The target was a DUF433 domain-containing protein from candidate division MSBL1.

Target sequence: MSETVKEAKIVKDEKMGGAARLEGTRVRVMDIVKKYEILGYSAEEISQAFGVSVKDVFDALSYYQDHREEVRSEIREQRDFVEKYRSSAET

Starting antibody Fv: VH: EVQLVESGGGLIQPGGSLRLSCVVSGFTISDYSISWIRQAPGKGLEWVSVITSRGETYYADSVKGRFTISRDSSQNTLYLQMNSLRAEDTAVYYCARVLPSGGAWGQGTLVTVSS VL: DIQMTQSPSPLSASVGDRVTITCQASQDIYNDLNWYQQKPGKAPKLLIHDASHLQAGVPSRFSGSGSGTDFTFTISSLQPEDIATYYCQQSDGYPFTFGGGTKVEIK

Folding the sequences together gives this model.
């Protein structure tokens, strides 16, 4: 019996608002990219913070390289939406 | 064993300068993001600055333009250059490894800014 | 900046009580929240990282839960040695920010 090598580690489905995420986790690609590009954390630090493998971190960063505008747009939209909603709700 | 030891605190007049040092052992300083965190007497904790494992620096708004974080990997030492000191900078200053565990803090060094 | 609102402050409870401290973030910080214990004259000690992960060597009576904007820290049965000030801290974005602290006292 041959073994099937599982190639996809990134999934998009109805969970997490459709954002790309590591399969079997609630860790989105944008979550990893935020820590890596914006906060300056290493892949090892990110691996430990999210409880995922360093390979998983690199898989997410690899996906990001192919989908940069998708992921960057998600980061911008999240921050803009939450700020506007919270300010409105506090009135 | 992971250890961080701060030094360089003291009494200084407003407008003066001090350089804090944090000597680390048990890990290579450039592999981790290391922060300065301060606590004014009888007050809560305030994050001051970080140098990331990749060498990027960030500062609290209250210290931007006056404080400079740096490191010397050959000495395994973190620095905080504090210029134009104000009375509100009076605090115990801790260095801390923020990630991954956030559990490694120094003992702190007291900086008192007073006439 | 991400504001962290911590309550109650202060808190008095009896030995053996269940103690609950809450922390609210001004925006979604996922699970990027830590809980610290600080005794007078000492550096803070990390108890819980990433909302719910107990630091090694920390007694199991300490726990944390929550995600997004609302987080809870619980001491299941308060002990005399748990007298301290407790801080939440977000590590989702710079500047990192702390809650105002909750001083826990035995009544």
């Amino acid at each position: 019996m041959s073994e099937t090598v599982k190639e996809a580690k990134i999934v998009k489905d109805e969970k997490m608002g459709g954002a790309a995420r590591l399969e079997g986790t609630r860790v989105r690609v944008m979550d990893i990219v935020k820590k890596y590009e914006i906060l300056g954390y290493s892949a090892e630090e990110i691996s430990q913070a999210f409880g995922v493998s360093v390979k998983d971190v690199f898989d997410a960063l690899s996906y990001y390289q192919d989908h940069r505008e998708e992921v960057r747009s998600e980061i911008r939209e999240q921050r803009d939406f939450v700020e506007k909603y919270r300010s409105s709700a506090e009135t | 064993e992971v250890q961080l030891v701060e030094s360089g605190g003291g009494l200084i007049q407003p407008g003066g300068s001090l350089r804090l040092s944090c000597v680390v052992s048990g890990f290579t300083i450039s592999d981790y993001s290391i922060s300065w965190i301060r606590q004014a007497p009888g007050k809560g904790l305030e994050w001051v600055s970080v140098i990331t494992s990749r060498g990027e620096t960030y500062y609290a708004d209250s210290v931007k333009g006056r404080f400079t974080i740096s490191r010397d990997s050959s000495q395994n030492t973190l620095y905080l250059q504090m210029n134009s000191l104000r009375a509100e900078d009076t605090a115990v200053y801790y260095c801390a490894r923020v990630l991954p565990s956030g559990g490694a803090w120094g003992q702190g060094t007291l900086v008192t800014v007073s006439s | 900046d991400i504001q962290m609102t911590q309550s109650p402050s202060p808190l008095s409870a009896s030995v053996g009580d269940r103690v609950t401290i809450t922390c609210q973030a001004s925006q979604d910080i996922y699970n990027d929240l830590n809980w610290y214990q600080q005794k007078p004259g000492k550096a803070p000690k990390l108890l819980i990282h990433d909302a719910s992960h107990l630091q090694a060597g920390v007694p199991s009576r300490f726990s944390g839960s929550g995600s997004g904007t609302d987080f809870t820290f619980t001491i299941s049965s308060l002990q005399p040695e748990d007298i301290a000030t407790y801080y939440c801290q977000q590590s989702d974005g710079y500047p990192f920010t702390f809650g105002g602290g909750t001083k826990v006292e035995i009544k």

All structures and outcomes here were computed rather than measured, by scoring predicted interfaces. Numbering is sequential along each chain; H: and L: mark the antibody's heavy and light chains, and unprefixed residues are the target's.

## Variant 1

L:N31K + L:G93L changed a CDR-L1 asparagine with no steady target contact and a CDR-L3 glycine that grazed L39. Predicted binding was improved, and this became the working design. L:K31 also lacked a steady partner, while L:L93 brushed I38, L39 and R79. Leucine's added nonpolar surface may have helped, though neither mutation was tested alone.

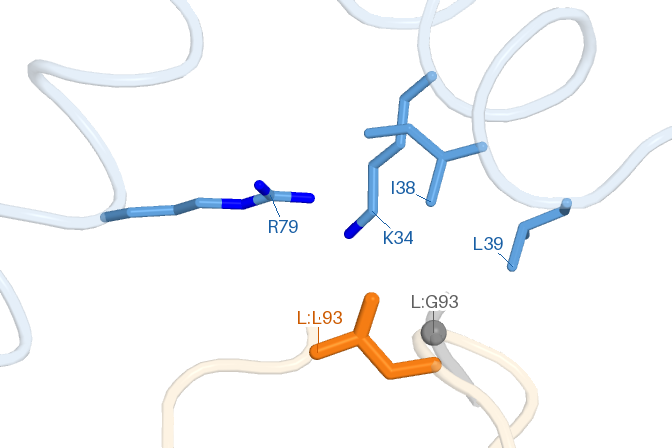
L:G93L (old side chain gray, new orange) with target K34, I38, L39 and R79 (blue). Dashes in these pictures mark polar contacts in a single prediction; the text follows the consensus of the predictions, so the two can differ.

## Variant 2

H:T52H + H:S101Q + L:Q27W enlarged a threonine resting on G40, a serine grazing Q48 and a glutamine grazing V82 and R86. The variant was far inferior by the score. It could not be placed confidently on the target, so contacts offered no explanation.

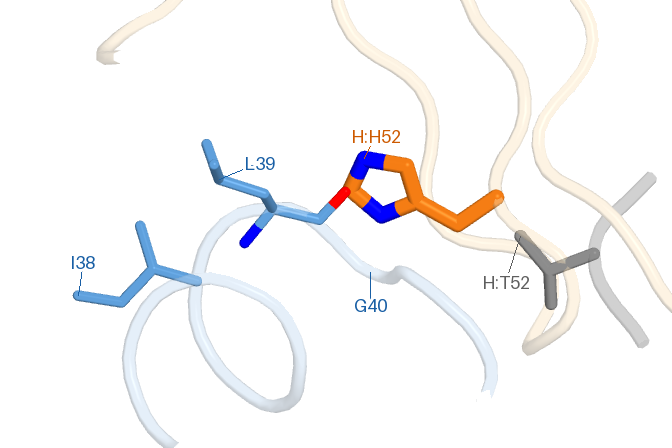
H:T52H with target I38, L39 and G40.

## Variant 3

H:S33P + L:D32S + L:D92N replaced a serine hydrogen-bonded to E45 and aspartates salt-bridged to K35 and K34, respectively. Predicted affinity was lower. The antibody shifted: H:P33 lay against G40, L:S32 hydrogen-bonded to K35, L:N92 made only faint contacts, and H:S53 lost its bonds to S42 and E45. Proline has neither a hydroxyl nor a backbone NH to offer E45, which probably compounded the loss of charge pairing.

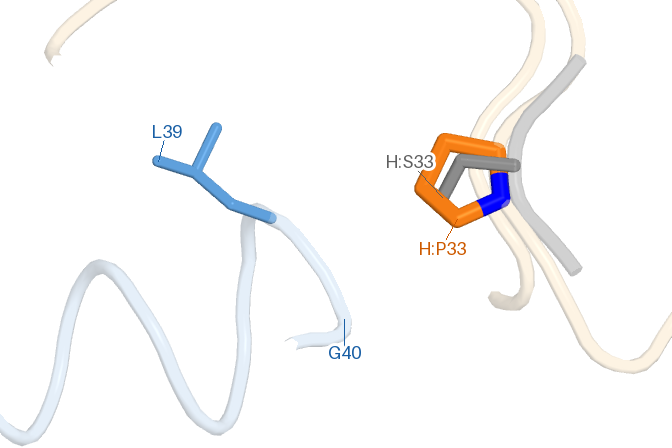
H:S33P with target L39 and G40, the old binder overlaid on the new pose.

## Variant 4

H:T52L + L:S91D altered the threonine on G40 and a CDR-L3 serine lightly touching K35 and L39. Predicted binding was greatly reduced, and no reliable pose emerged. As in variant 2, a larger residue at H:52 may have crowded the target backbone.

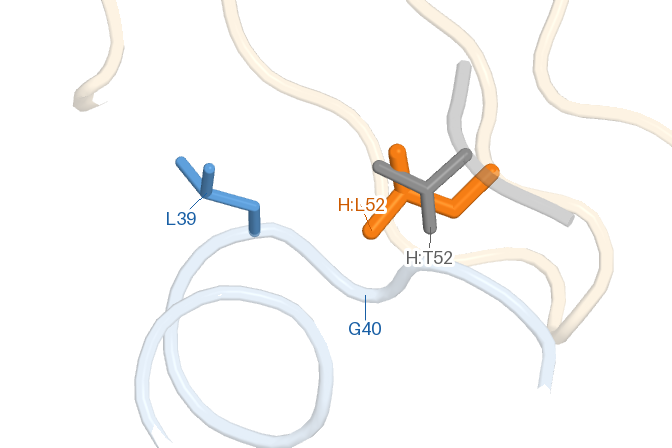
H:T52L with target L39 and G40.

## Variant 5

H:P100I + H:S101P + L:D32N changed a proline lying against E45 and Q48, the serine grazing Q48 and the aspartate paired with K35. Predicted binding was essentially unchanged, and the working design was kept. H:P101 settled against Q48, but H:I100 and L:N32 only skimmed their partners, and L:S26 lost its backbone hydrogen bond to R86. Gains and losses may have cancelled.

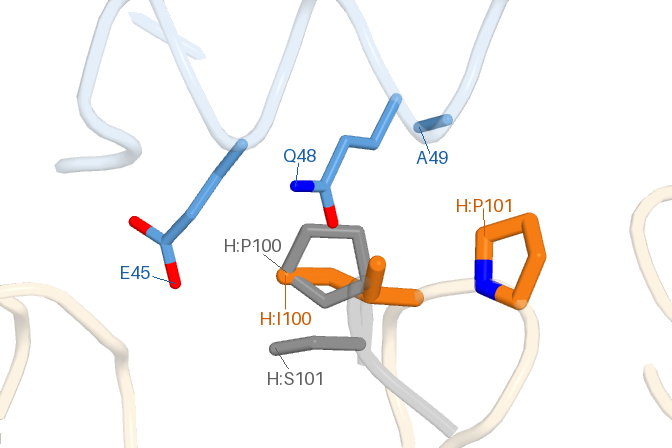
H:P100I + H:S101P with target E45, Q48 and A49.

## Variant 6

H:T52L + H:S101P revisited the threonine on G40 and the serine beside Q48. This variant was expected to be a weaker binder, and its pose was uncertain. Since H:S101P had been tolerated in variant 5, leucine was the likelier cause.

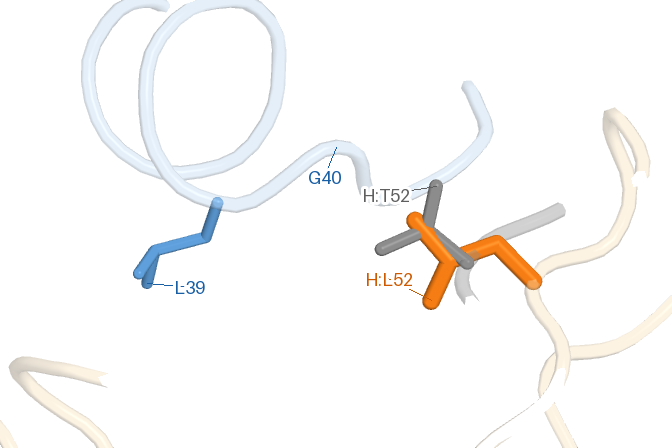
H:T52L with target L39 and G40.

## Variant 7

H:V98L + H:S101P + H:G103P changed CDR-H3 residues of which only the serine, grazing Q48, steadily reached the target. The variant was superior by the score and became the working design. H:P101 pressed against Q48 and H:S33 gained packing with Y41, although L:D32 lost its salt bridge to K35. H:L98 and H:P103 made no steady contact. Because proline restricts backbone motion, a better-organized loop may have contributed.

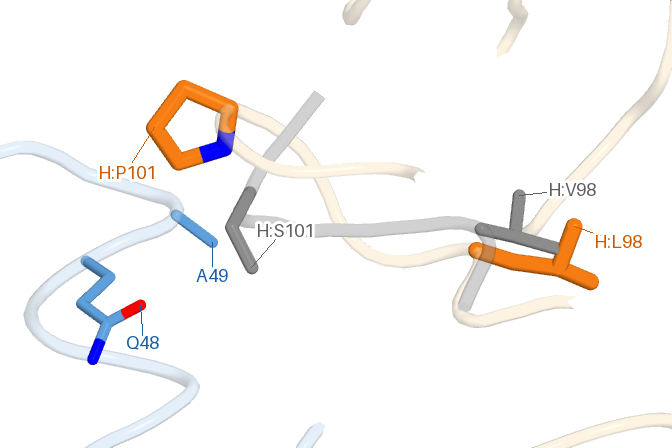
H:S101P + H:V98L with target Q48 and A49, the old binder overlaid on the new pose.

## Variant 8

H:T52Y + L:S91Y put aromatic rings in place of the threonine on G40 and the serine brushing L39. Predicted affinity was much lower, with no trustworthy pose. Glycine lets a partner approach closely, so the space over G40 was plausibly too shallow for tyrosine; L:Y91 may also have interfered.

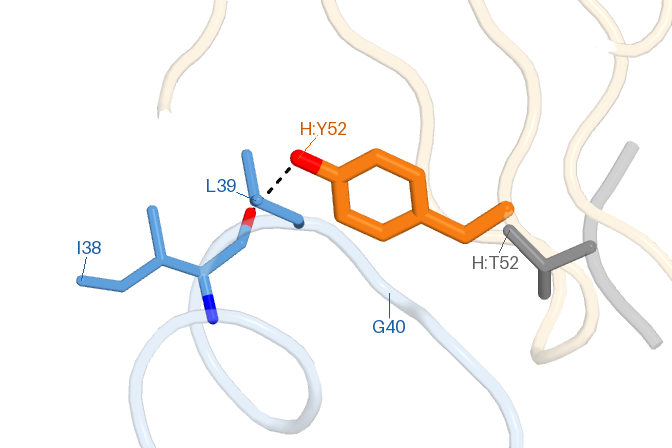
H:T52Y with target I38, L39 and G40.

## Variant 9

H:T52I + H:P101H + L:D92Y replaced the threonine on G40, the proline on Q48 and an aspartate now bridging K34 and R79. The result was far inferior by the score. H:I52 and H:H101 kept their partners, but L:Y92 traded the salt bridges for a hydrogen bond to Q78. Heavy-chain contacts with Y36, Y41 and A49 also loosened, suggesting costs in both charge pairing and fit.

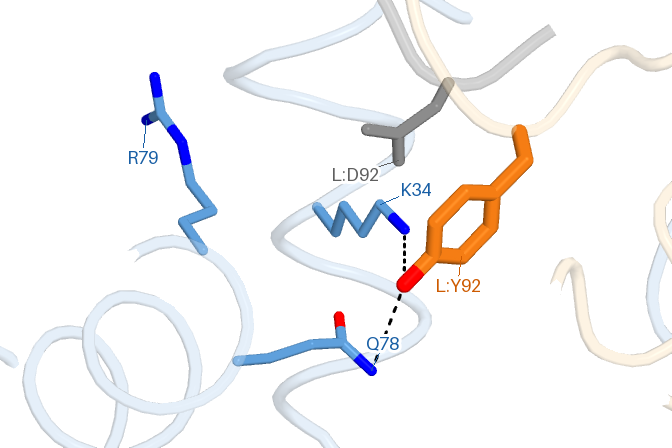
L:D92Y with target K34, Q78 and R79.

## Variant 10

H:T52V + L:Y30S changed the threonine on G40 and a tyrosine lying against R28. Predicted binding was reduced. Valine still met G40, but L:S30 only brushed K34 and Q78. Other packing with Y36, Y41 and Q78 was lost, although the L:D32 bridge to K35 returned. Valine is about threonine's size, so the missing hydroxyl or tyrosine ring was a likelier cause than crowding.

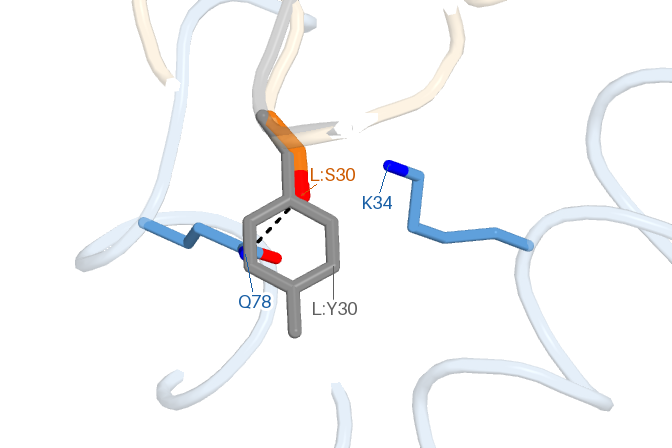
L:Y30S with target K34 and Q78, the old binder overlaid on the new pose.

## Variant 11

H:Y32N + L:D92Y replaced a tyrosine skimming E45 and Q48 and the aspartate bridging K34 and R79. A weaker binder was expected. L:Y92 lay against K34 and hydrogen-bonded to it through its own backbone, H:N32 grazed E45, and packing with Y41, A49 and R79 diminished. Together with variant 9, this suggested that L:92 needed its negative charge.

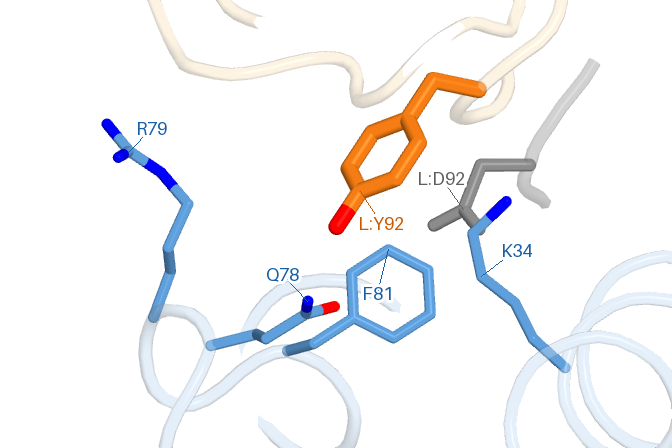
L:D92Y with target K34, Q78, R79 and F81.

## Variant 12

L:Q27W + L:S91I enlarged a glutamine lightly touching R79 and R86 and the serine brushing L39. Predicted affinity was far lower. Tryptophan leaned on R79, isoleucine grazed K35, L39 and Y41, and L:D32 regained K35. However, H:S33, H:L99 and L:Y30 lost packing with Y41, A49 and R28, respectively. The added bulk probably disturbed how both chains sat.

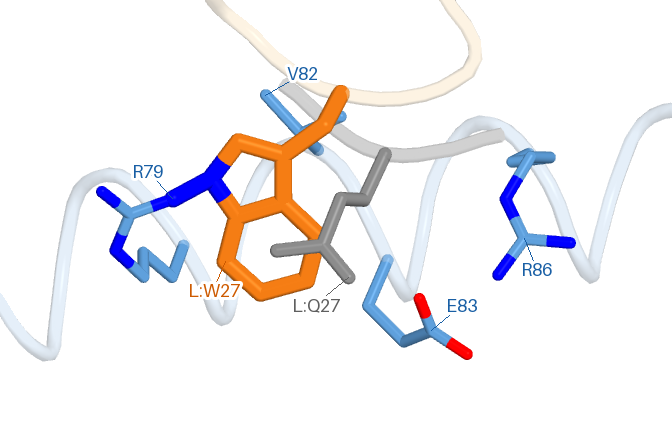
L:Q27W with target R79, V82, E83 and R86.

## Variant 13

H:P100R + L:S91D introduced opposite charges where proline had skimmed Q48 and A49, and serine L39. Predicted affinity was higher, making this the working design. H:R100 lay along A49 and F50 and hydrogen-bonded to the A49 backbone, despite approaching positively charged K35. L:D91 still only brushed L39. Arginine's reach likely helped, and the aspartate may have eased the repulsion, but their contributions were not separated.

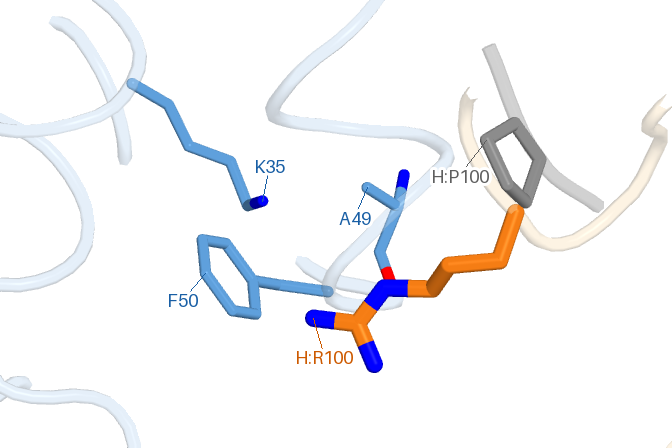
H:P100R with target K35, A49 and F50.

## Variant 14

H:L99Y + H:R100P changed a leucine nestled against Y41, E45 and A49 and reverted the arginine on A49 and F50. Predicted binding was sharply reduced. Tyrosine kept leucine's partners and added K35, whereas proline only grazed E45, Q48 and A49. Losing arginine's hydrogen bond and packing probably mattered, though tyrosine's bulk could have too.

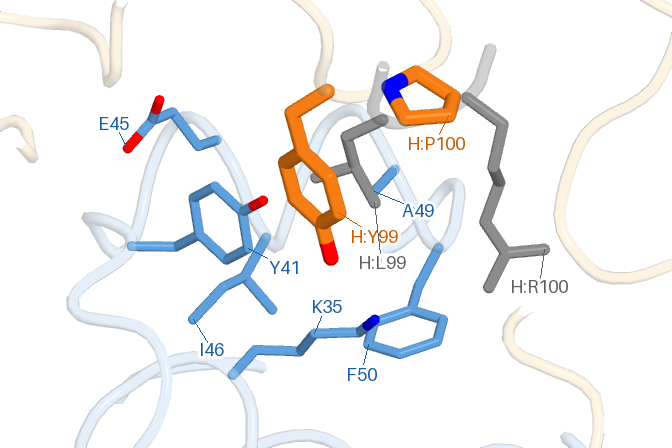
H:L99Y + H:R100P with target K35, Y41, E45, I46, A49 and F50.

## Variant 15

H:T57N + L:D28Q altered a threonine without a steady partner and an aspartate resting on Q78. The variant was inferior by the score. H:N57 remained unengaged and L:Q28 merely brushed R79 and V82. H:Y32 gained packing with Q48, but L:Y30 left R28, suggesting that L:D28 had helped position CDR-L1.

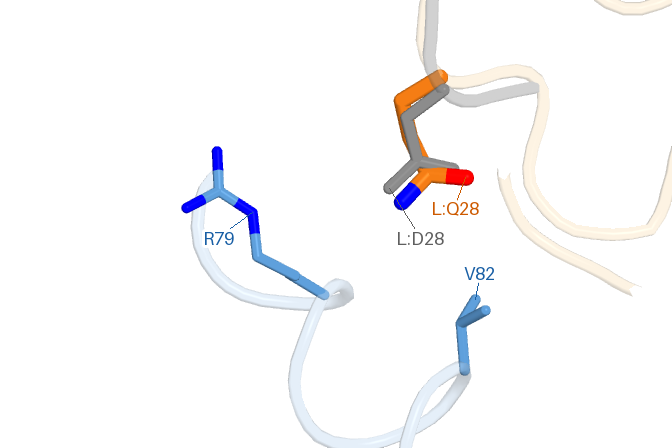
L:D28Q with target R79 and V82, the old binder overlaid on the new pose.

## Variant 16

H:S33G + L:Y94R replaced the serine engaging Y41 and E45 and a tyrosine that covered L39 and hydrogen-bonded to its backbone. This was expected to be a much weaker binder. No dependable pose was found, plausibly because each chain had lost an anchor.

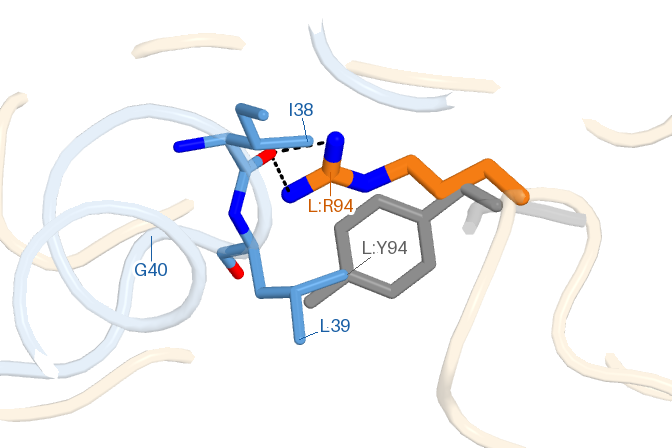
L:Y94R with target I38, L39 and G40.

## Variant 17

H:E56W + H:P101E + L:Y30I changed a glutamate grazing G40, the proline on Q48 and the tyrosine against R28 and Q78. By the score, it was far inferior. Tryptophan spread over E37, I38 and G40, H:E101 retained Q48, and isoleucine kept only Q78. CDR-H2 gained hydrogen bonds, but H:S33 and H:L99 lost packing with Y41, and H:L99 with A49. The new contacts apparently could not replace the established ones.

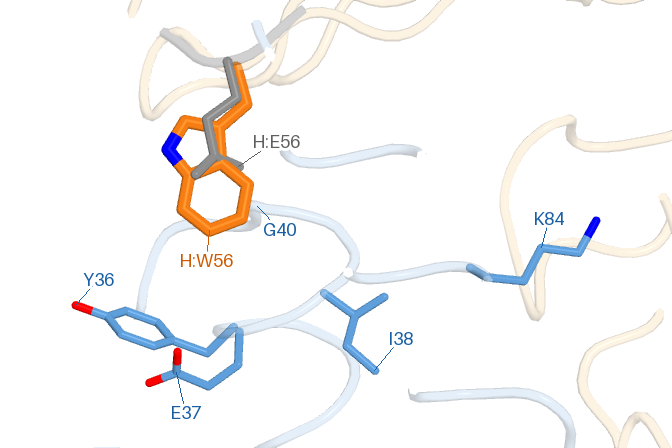
H:E56W with target Y36, E37, I38, G40 and K84.

## Variant 18

H:D31R + H:L99I + H:R100L replaced an aspartate skimming S42 and E45, the leucine against Y41, E45 and A49, and the arginine on A49 and F50. Predicted binding was reduced. H:R31 stayed peripheral, H:I99 met E45 and Q48, and H:L100 only brushed Q48 and A49. Leucine's side chain cannot donate arginine's hydrogen bond, and diminished packing with Y41 likely added to the cost.

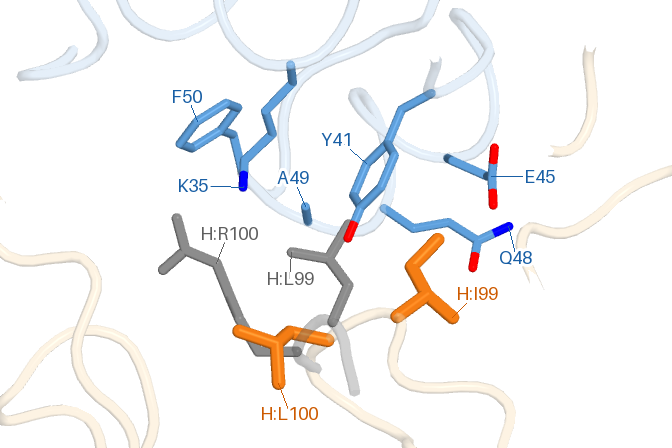
H:L99I + H:R100L with target K35, Y41, E45, Q48, A49 and F50.

## The final design

Variant 13 was the overall best, carrying H:V98L + H:P100R + H:S101P + H:G103P + L:N31K + L:S91D + L:G93L. Its interface was confidently modelled, and its predicted affinity was far higher than the starting antibody's.

Final sequence: VH: EVQLVESGGGLIQPGGSLRLSCVVSGFTISDYSISWIRQAPGKGLEWVSVITSRGETYYADSVKGRFTISRDSSQNTLYLQMNSLRAEDTAVYYCARLLRPGPAWGQGTLVTVSS VL: DIQMTQSPSPLSASVGDRVTITCQASQDIYKDLNWYQQKPGKAPKLLIHDASHLQAGVPSRFSGSGSGTDFTFTISSLQPEDIATYYCQQDDLYPFTFGGGTKVEIK

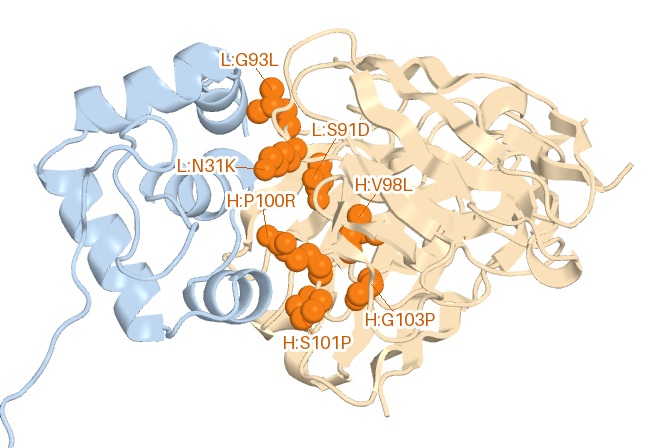
The final complex, with the target pale blue, the binder pale orange and mutated side chains as orange spheres.

## What the predictions favored

On the heavy chain, the predictions favored small hydrogen-bond donors, H:S33 and H:S53, facing E45, with H:T52 over G40 and H:R54 reaching the Y36 backbone. In CDR-H3 they favored hydrophobic H:L99 against Y41 and A49, the long donor H:R100 reaching A49 and F50, and rigid H:P101 on Q48. On the light chain, acidic L:D32 and L:D92 suited the basic patch of K34, K35 and R79, L:D28 rested on Q78, and aromatic L:Y30 and L:Y94 covered R28 and L39.

Because mutations always came in groups, individual preferences remained inferences. The predictions argued against replacing H:T52, placing bulky hydrophobic residues at L:91, removing the charge at L:92, or adding peripheral tryptophans at the expense of packing with Y41, A49 and R28.